# Designing a minibinder against a MaoC family dehydratase

The target is a MaoC family dehydratase from an unclassified Sphingobium.

Target sequence: MAGNDIVYFEDIAIGDRFDFGPLTLSREESIAFAAEFDPQPFHLTDEAAAQTHFGAIAASGWHTTALFMKMFVAAMQKEPGRQAASLGAIGVDELRWLRPVRPGDTLRGTNEVIEKTASKTRPEMGIVRNKVTIYNQDHKPVLTMIPIAMWRTRPV

Starting binder sequence: SPPSSRRRFIFFFVNLNDANAVDVDDWVDVAAEVFDDDGLDDDFLDALREALRRELARARRRPGSFFRFFPVTSGGRTVTVVLIAFS

Predicted starting complex, target first:
């Protein structure tokens, strides 16, 4: 029975995909994040943003990137009794912020496995690259990236 | 000569609800393997381990999301770590 409810590195296939979200970004959360971590005026006030090419207040791209993890965790928790042997991600490749995210936007997205490699250094772990795309409520992509995830291999 | 492009950021996405998921030594060893072309020497990796242990301890003491940017510097090399932890 041990391991029947756990998804290990060996259980992952290239092309595996799942959806995450929705999540609505509040104005208060957007401003609070930016005030601490990306305090450019166009993330903080309507007046400053109106003076820029954004035209209206925009969320920090770093905030959108962090919200991926929140949505990812929530999606994993929708399967009670089934547990991923995921250890998180150790980096991202090809991060692109494609479109402004506005306070009040609703985000959702997809995660697709595009590469898997057993770790040479830690044979009890595998490395999985995932293509992530996040969309807004109008189905327009706002972010793409390739998180580099670590997964446990099945115990022998 | 060093590669023409070297990472300035390393991201750690951590689910703190999984108490068995976070082993800093395993993470740093696999990160060194994955980013082998970036010239992360042993002194840098030790500094990264120490900083990650410190920041993860802080994250575990706080309910909810934990987001931090922190530098790790060794031998003239600085990498900004983006730690995103969720509990």
């Amino acid at each position: 029975m041990a391991g029947n409810d756990i998804v290990y590195f060996e259980d992952i296939a290239i092309g595996d995909r799942f959806d995450f979200g929705p999540l609505t970004l509040s104005r208060e959360e957007s401003i609070a994040f930016a005030a601490e971590f990306d305090p450019q005026p166009f993330h903080l006030t309507d007046e400053a943003a109106a003076q820029t090419h954004f035209g209206a207040i925009a969320a920090s791209g770093w905030h959108t990137t962090a919200l991926f993890m929140k949505m990812f965790v929530a999606a994993m928790q929708k399967e009670p009794g089934r547990q991923a042997a995921s250890l998180g991600a150790i980096g991202v490749d090809e991060l692109r912020w494609l479109r402004p995210v506005r306070p009040g936007d609703t985000l959702r997205g997809t995660n697709e496995v595009i590469e898997k490699t057993a770790s040479k250094t830690r044979p009890e772990m595998g490395i999985v690259r995932n293509k992530v795309t996040i969309y807004n409520q109008d189905h327009k992509p706002v972010l793409t990236m390739i998180p580099i995830a670590m997964w446990r291999t099945r115990p022998v | 000569s060093p590669p023409s492009s070297r990472r300035r950021f390393i991201f750690f996405f951590v689910n703190l609800n999984d108490a068995n998921a976070v082993d800093v030594d395993d993470w740093v060893d696999v990160a060194a393997e994955v980013f082998d072309d970036d010239g992360l020497d042993d002194d840098f990796l030790d500094a990264l381990r120490e900083a990650l242990r410190r920041e993860l301890a802080r994250a575990r003491r706080r309910p909810g999301s934990f987001f931090r940017f922190f530098p790790v510097t060794s031998g003239g090399r600085t990498v900004t770590v983006v730690l995103i932890a969720f509990s």

All structures and outcomes here are computed predictions, and none has been confirmed by experiment.

## 1. A21V + F67K

Binder A21, in a loop, grazes target R152. Binder F67, on strand 2, rests against target F33, F37 and A66.

The modelled interface deteriorates, and the starting design remains the baseline. No reliable pose emerges. A charged lysine probably suits this nonpolar patch poorly, though A21V may share the blame.

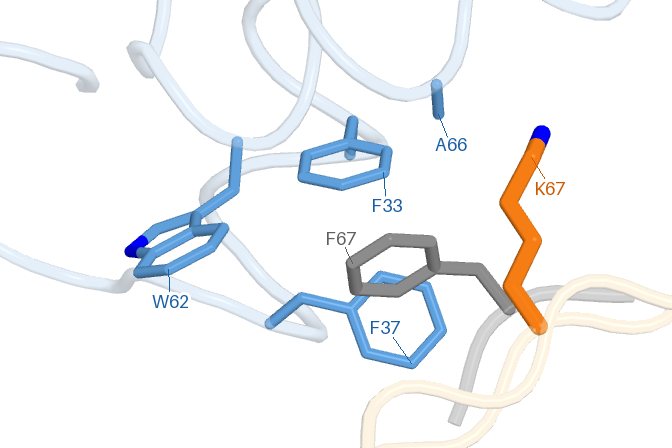
F67K beside target F33, F37, W62 and A66, with the old side chain gray, the new one orange and target residues blue. Dashes in these pictures mark polar contacts in a single prediction; only those that persist from model to model count as bonds in the text.

## 2. F12V + E33Q + R68Q

On strand 1, F12 lightly contacts target A89 and I90. On helix 1, E33 hydrogen-bonds to target S119 and T121 and to the backbone of K120 and T121. On strand 2, R68 forms a salt bridge with target E36.

By the model, this variant is less likely to bind, and it is dropped. Its placement is uncertain. Neutral glutamines may weaken both polar attachments, but the three effects cannot be separated.

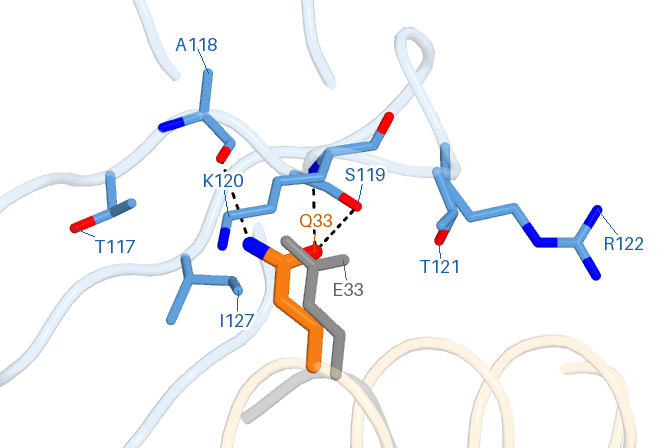
E33Q beside target S119, K120, T121 and R122.

## 3. F9Y + F86W

F9, on strand 1, lies against target W62, while F86, on strand 3, meets target K70 and V73.

The modelled interface is essentially unchanged, so the baseline stands. Y9 still meets target W62, and W86 keeps target V73 while trading K70 for M69. Binder D29 loses target T121. Both mutated sites appear to have room for these larger aromatics.

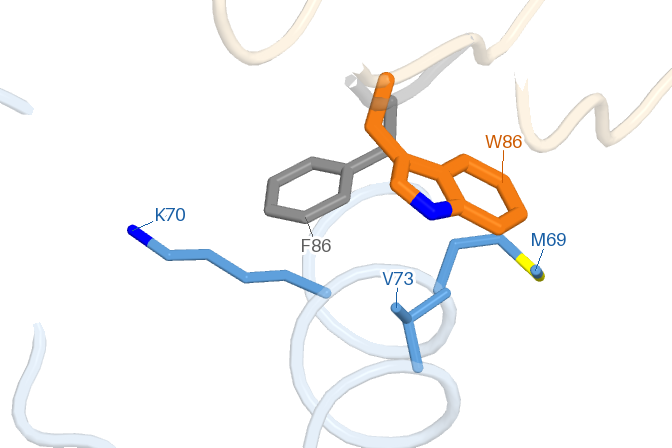
F86W beside target M69, K70 and V73.

## 4. D18Y + E33D

Loop residue D18 brushes target Q83, A84 and S86. E33 holds the target loop from S119 to T121.

Binding becomes less likely by the model, and neither mutation is kept. There is no dependable structure to inspect. Aspartate preserves the charge but is one carbon shorter, so reach may matter, unless D18Y is responsible.

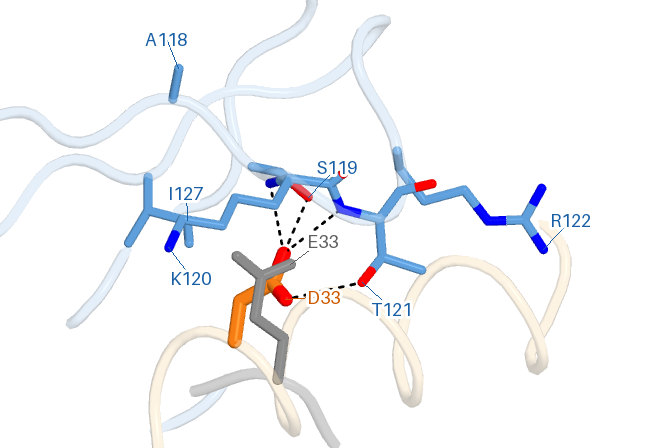
E33D beside target S119, K120, T121 and R122.

## 5. S4P + I10F + S65R

Loop residues S4 and S65 have no lasting target contact, and I10, on strand 1, just reaches target I90.

The modelled interface improves, and all three mutations enter the baseline. P4 and F10 make no steady contact, while R65 only skims target H63. These contacts do not explain the gain.

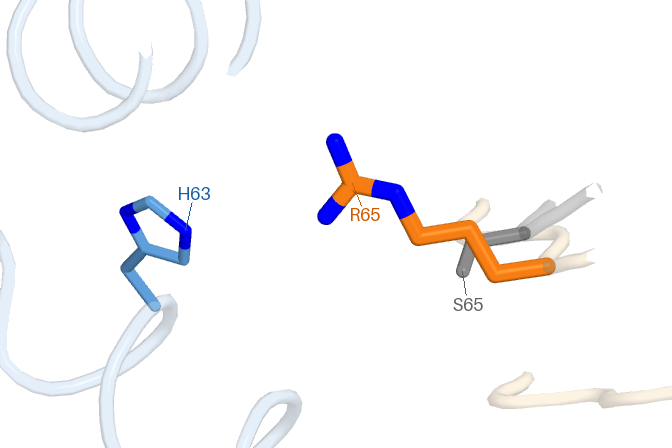
S65R beside target H63.

## 6. G64D

G64 sits in a binder loop without a steady partner on the target.

The modelled interface improves greatly, and D64 joins the baseline. The aspartate has no steady partner either. Elsewhere, binder N15 gains target V73, binder F66 gains target F33 and A66, and binder D26 stops packing against target R122. Replacing a flexible glycine may favor a loop shape that presents F66 to the target, an indirect way for a residue to help.

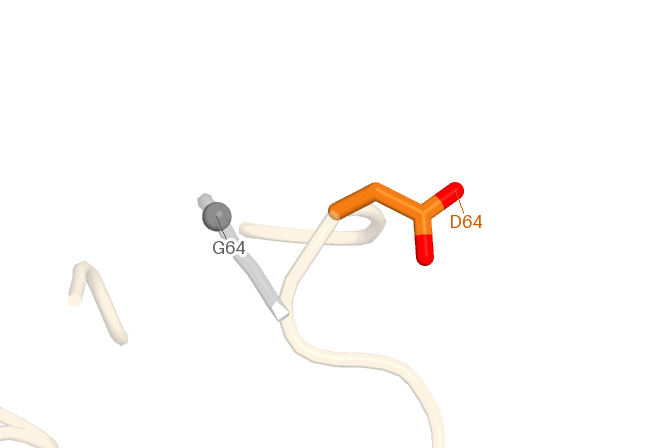
G64D, with the old binder laid onto the new pose and no target residue near enough to draw.

## 7. N15F + A19D + F67I

N15, on strand 1, touches target V73, and loop residue A19 has no regular contact. F67 now nestles among target F33, F37, W62 and A66.

The variant is far less likely to bind, by the model, and is discarded. F15 retains target V73 and D19 stays unengaged, but I67 reaches only target F33 and F37. Binder F13 loses target M145, although binder D26 and F69 gain packing with target R122 and F37, respectively. Isoleucine may fill the patch less well than a flat ring, though it is not tested alone.

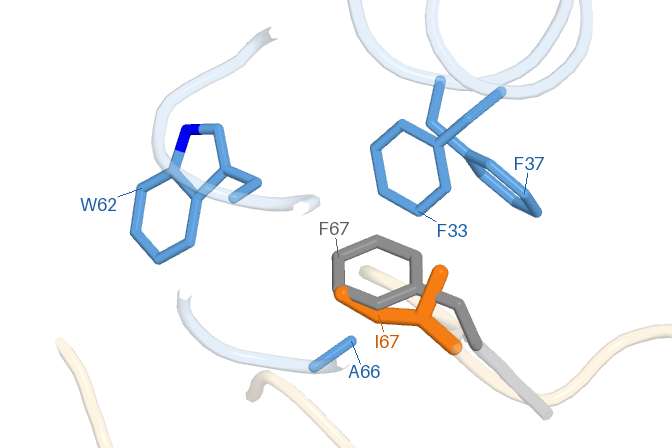
F67I beside target F33, F37, W62 and A66.

## 8. V34D + D64R + I84F

V34, on helix 1, contacts target I127 and I148. D64 has no steady contact, and I84, on strand 3, lies against target T65, A66 and M69.

The modelled interface deteriorates sharply, leaving the baseline as it is. With no trustworthy pose, several causes are plausible: D34 brings charge to two isoleucines, R64 replaces a helpful aspartate, and F84 may crowd the target helix.

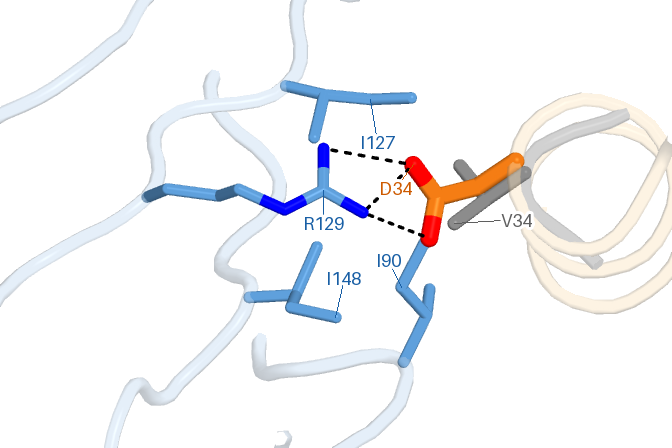
V34D beside target I90, I127, R129 and I148.

## 9. D26Y + R65K + S87Q

D26, on helix 1, forms a salt bridge with target R122, touches M125 and lies near the like-charged E124. In this baseline R65 pairs with target E36, and terminal S87 grazes target V73 and Q77.

By the model, binding is much less likely, so the variant is set aside. Y26 leans on target R122 without a salt bridge, K65 keeps its pairing, and Q87 has no steady contact. Binder V30 and F35 gain packing, but F13, N15 and W27 lose contacts, and R7 approaches the like-charged target R129. Losing the D26 salt bridge may contribute to this wider shift.

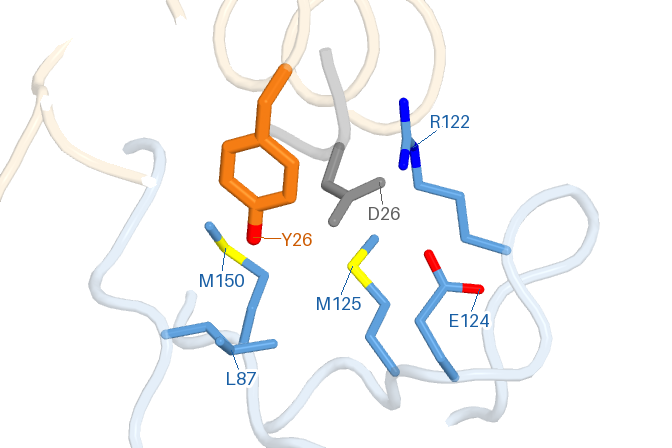
D26Y beside target R122, E124 and M125.

## 10. A21Y + A31M + I84V

A21 brushes target S86, L87 and R152. A31, on helix 1, meets target I90, and I84 covers target T65, A66 and M69.

The modelled interface holds roughly level, and the baseline is retained. Y21 has no steady contact, M31 stays on target I90, and V84 gives up only target T65. Binder N20 gains a hydrogen bond to the backbone of target S86, and packing shifts around target T121 and R122. Small gains and losses may cancel.

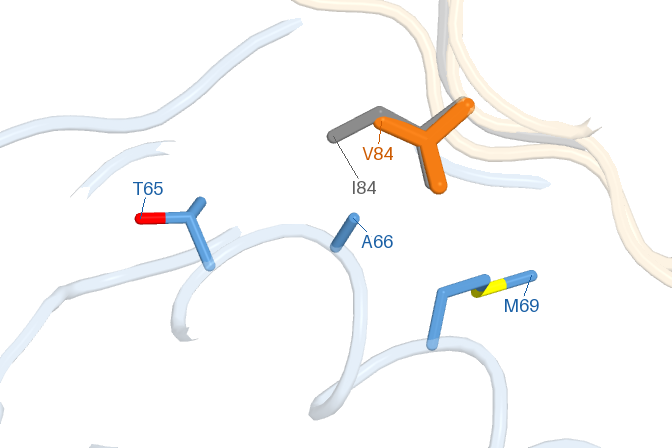
I84V beside target T65, A66 and M69.

## 11. V30I + E33L

V30, on helix 1, sits among target I90, R122, I127 and M150. One turn along, E33 hydrogen-bonds to the target's S119 to T121 loop.

A large deterioration of the modelled interface follows, and both mutations are dropped. The binder cannot be placed reliably. Leucine's side chain cannot make glutamate's hydrogen bonds, and I30 may overfill its site. Together with the glutamine and aspartate variants, this suggests that binder position 33 needs both charge and reach.

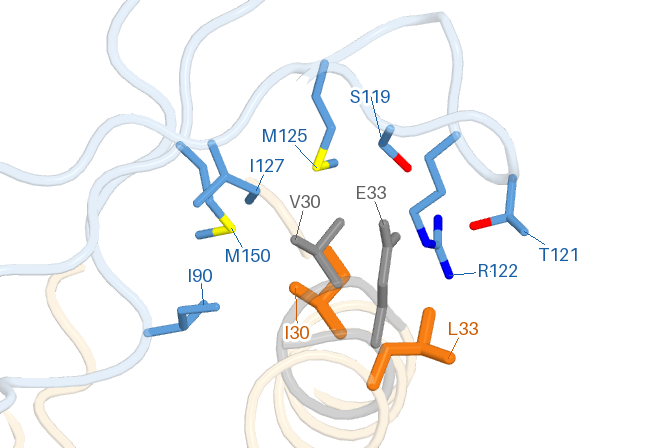
V30I + E33L beside target I90, S119, T121, R122, I127 and M150.

## 12. F11K + F12K

F11, on strand 1, contacts target W62, G91, V92 and L95 and shares a backbone hydrogen bond with G91. F12 now rests on target I90.

This pair is far less likely to bind, by the model, and is not carried forward. No credible pose results. Adjacent lysines probably cost too much to bury against this nonpolar surface and may disturb the strand pairing.

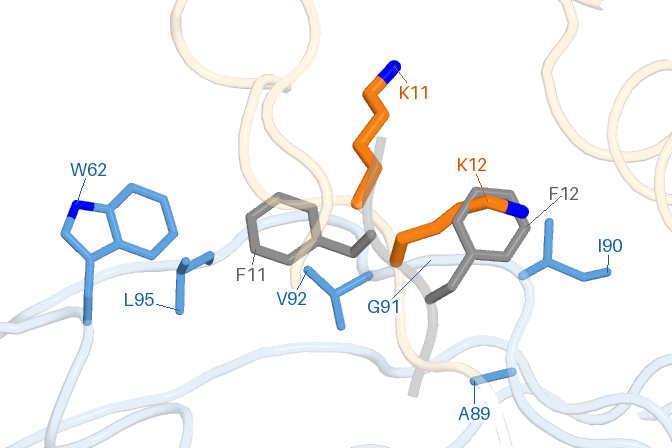
F11K + F12K beside target W62, I90, G91, V92 and L95.

## 13. F67W

Binder F67 occupies the patch formed by target F33, F37, W62 and A66.

The modelled interface deteriorates severely, so phenylalanine stays. Here the effect belongs to a single mutation. Although the pose is unresolved, tryptophan's double ring is probably too bulky: being aromatic does not ensure a fit.

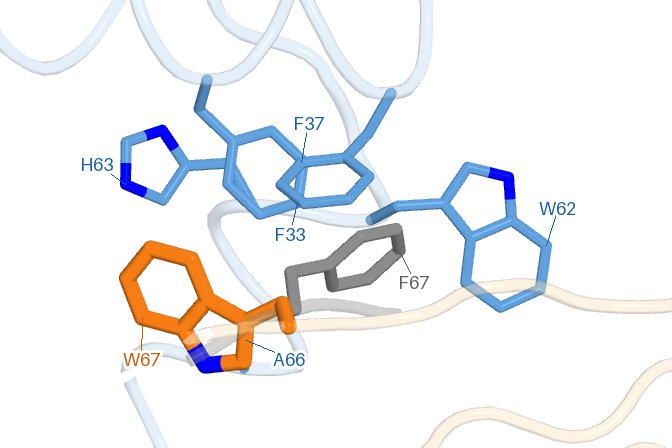
F67W beside target F33, F37, W62, H63 and A66.

## 14. F67Y + F86Y

F67 fills the same aromatic patch, while F86 lies across target M69, K70 and V73.

The model makes binding far less likely, and the baseline stands. Y67 loses target W62, and Y86 keeps only target M69. Binder N20 and V22 gain contacts as F13, N15 and F35 lose some. The added hydroxyls may be hard to accommodate in nonpolar surroundings, and either could be responsible.

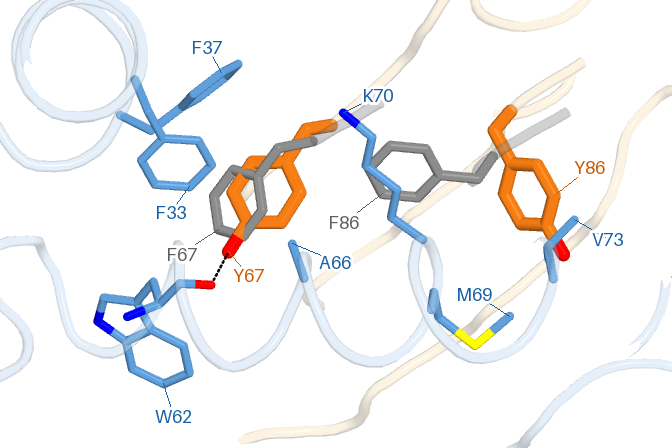
F67Y + F86Y beside target F33, F37, W62, A66, M69, K70 and V73.

## 15. D25V + F67V + I84V

D25, on helix 1, only skims target R122. F67 meets target F33, F37, W62 and A66, and I84 meets target T65, A66 and M69.

The modelled interface deteriorates greatly, and the variant is discarded. No clear pose is found. Since I84V is tolerated in variant 10, suspicion falls on the small valine at binder position 67, though D25V is not excluded.

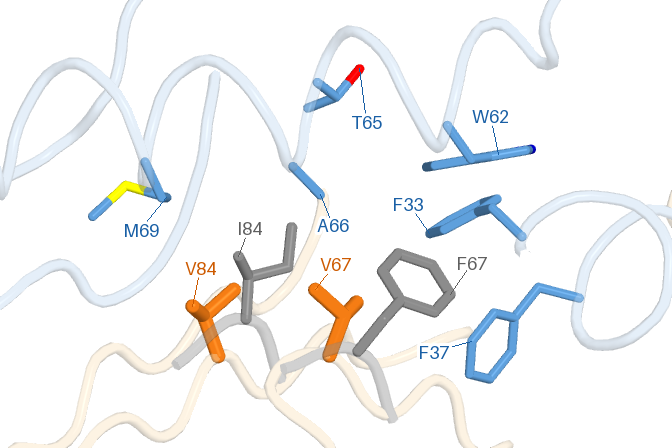
F67V + I84V beside target F33, F37, W62, T65, A66 and M69.

## 16. F11L + R58E

F11 pairs with the backbone of target G91 and touches W62, V92 and L95. R58, on helix 2, has no lasting target contact.

By the model, this variant is more likely to bind, and it becomes the baseline. L11 keeps only the backbone bond and its packing against target V92, E58 remains unengaged, and binder F69 loses target W62. The contacts alone do not account for the gain. Leucine may fit more easily while staying nonpolar, unlike lysine, or E58 may help through overall charge.

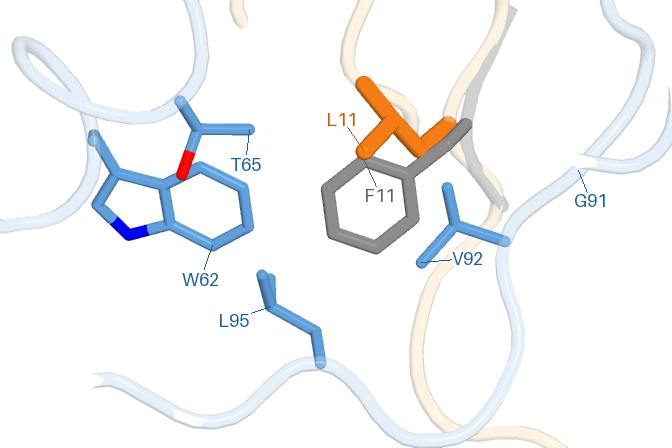
F11L beside target W62, T65, G91, V92 and L95.

## What the target wants from a binder

The best design is variant 16, carrying S4P + I10F + F11L + R58E + G64D + S65R. By the model, it is far more likely to bind than the start, and its interface is predicted with confidence.

Final binder sequence: SPPPSRRRFFLFFVNLNDANAVDVDDWVDVAAEVFDDDGLDDDFLDALREALRRELAEARRRPDRFFRFFPVTSGGRTVTVVLIAFS

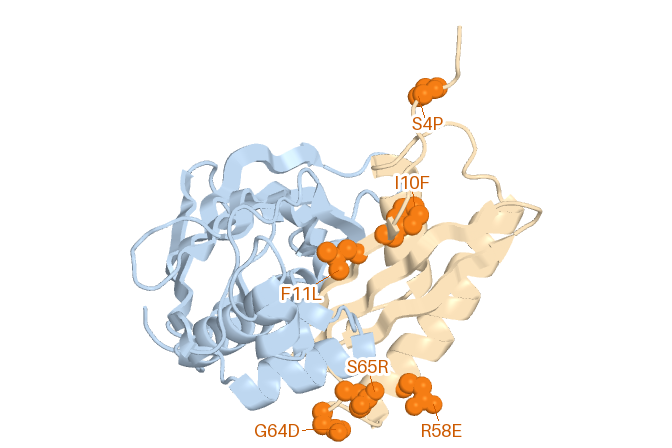
The final complex, with the target pale blue, the binder pale orange and side chains that differ from the start as orange spheres.

The predictions favor a nonpolar strand 1, with binder L11 and F13 bonded to the backbone of target G91 and A89, and binder F12 against target I90. Along helix 1, they favor hydrophobic W27, V30 and V34 over target I90, I127, I148 and M150. Acidic residues complete that helix: binder D26 and D29 pair with target R122, and binder E33 grips the target's S119 to T121 loop.

Against the target helices, the predictions favor phenylalanine at binder position 67, facing target F33, F37 and W62, with an aliphatic residue at binder position 84 and phenylalanine or tryptophan at 86. Aspartate is strongly preferred to glycine at binder position 64, despite making no steady contact.

The predictions disfavor charges at nonpolar contacts, loss of the D26 salt bridge, and every tested replacement of binder E33 or F67. Only G64D and F67W are tested alone, so the other preferences are inferred from combined mutations and modelled contacts.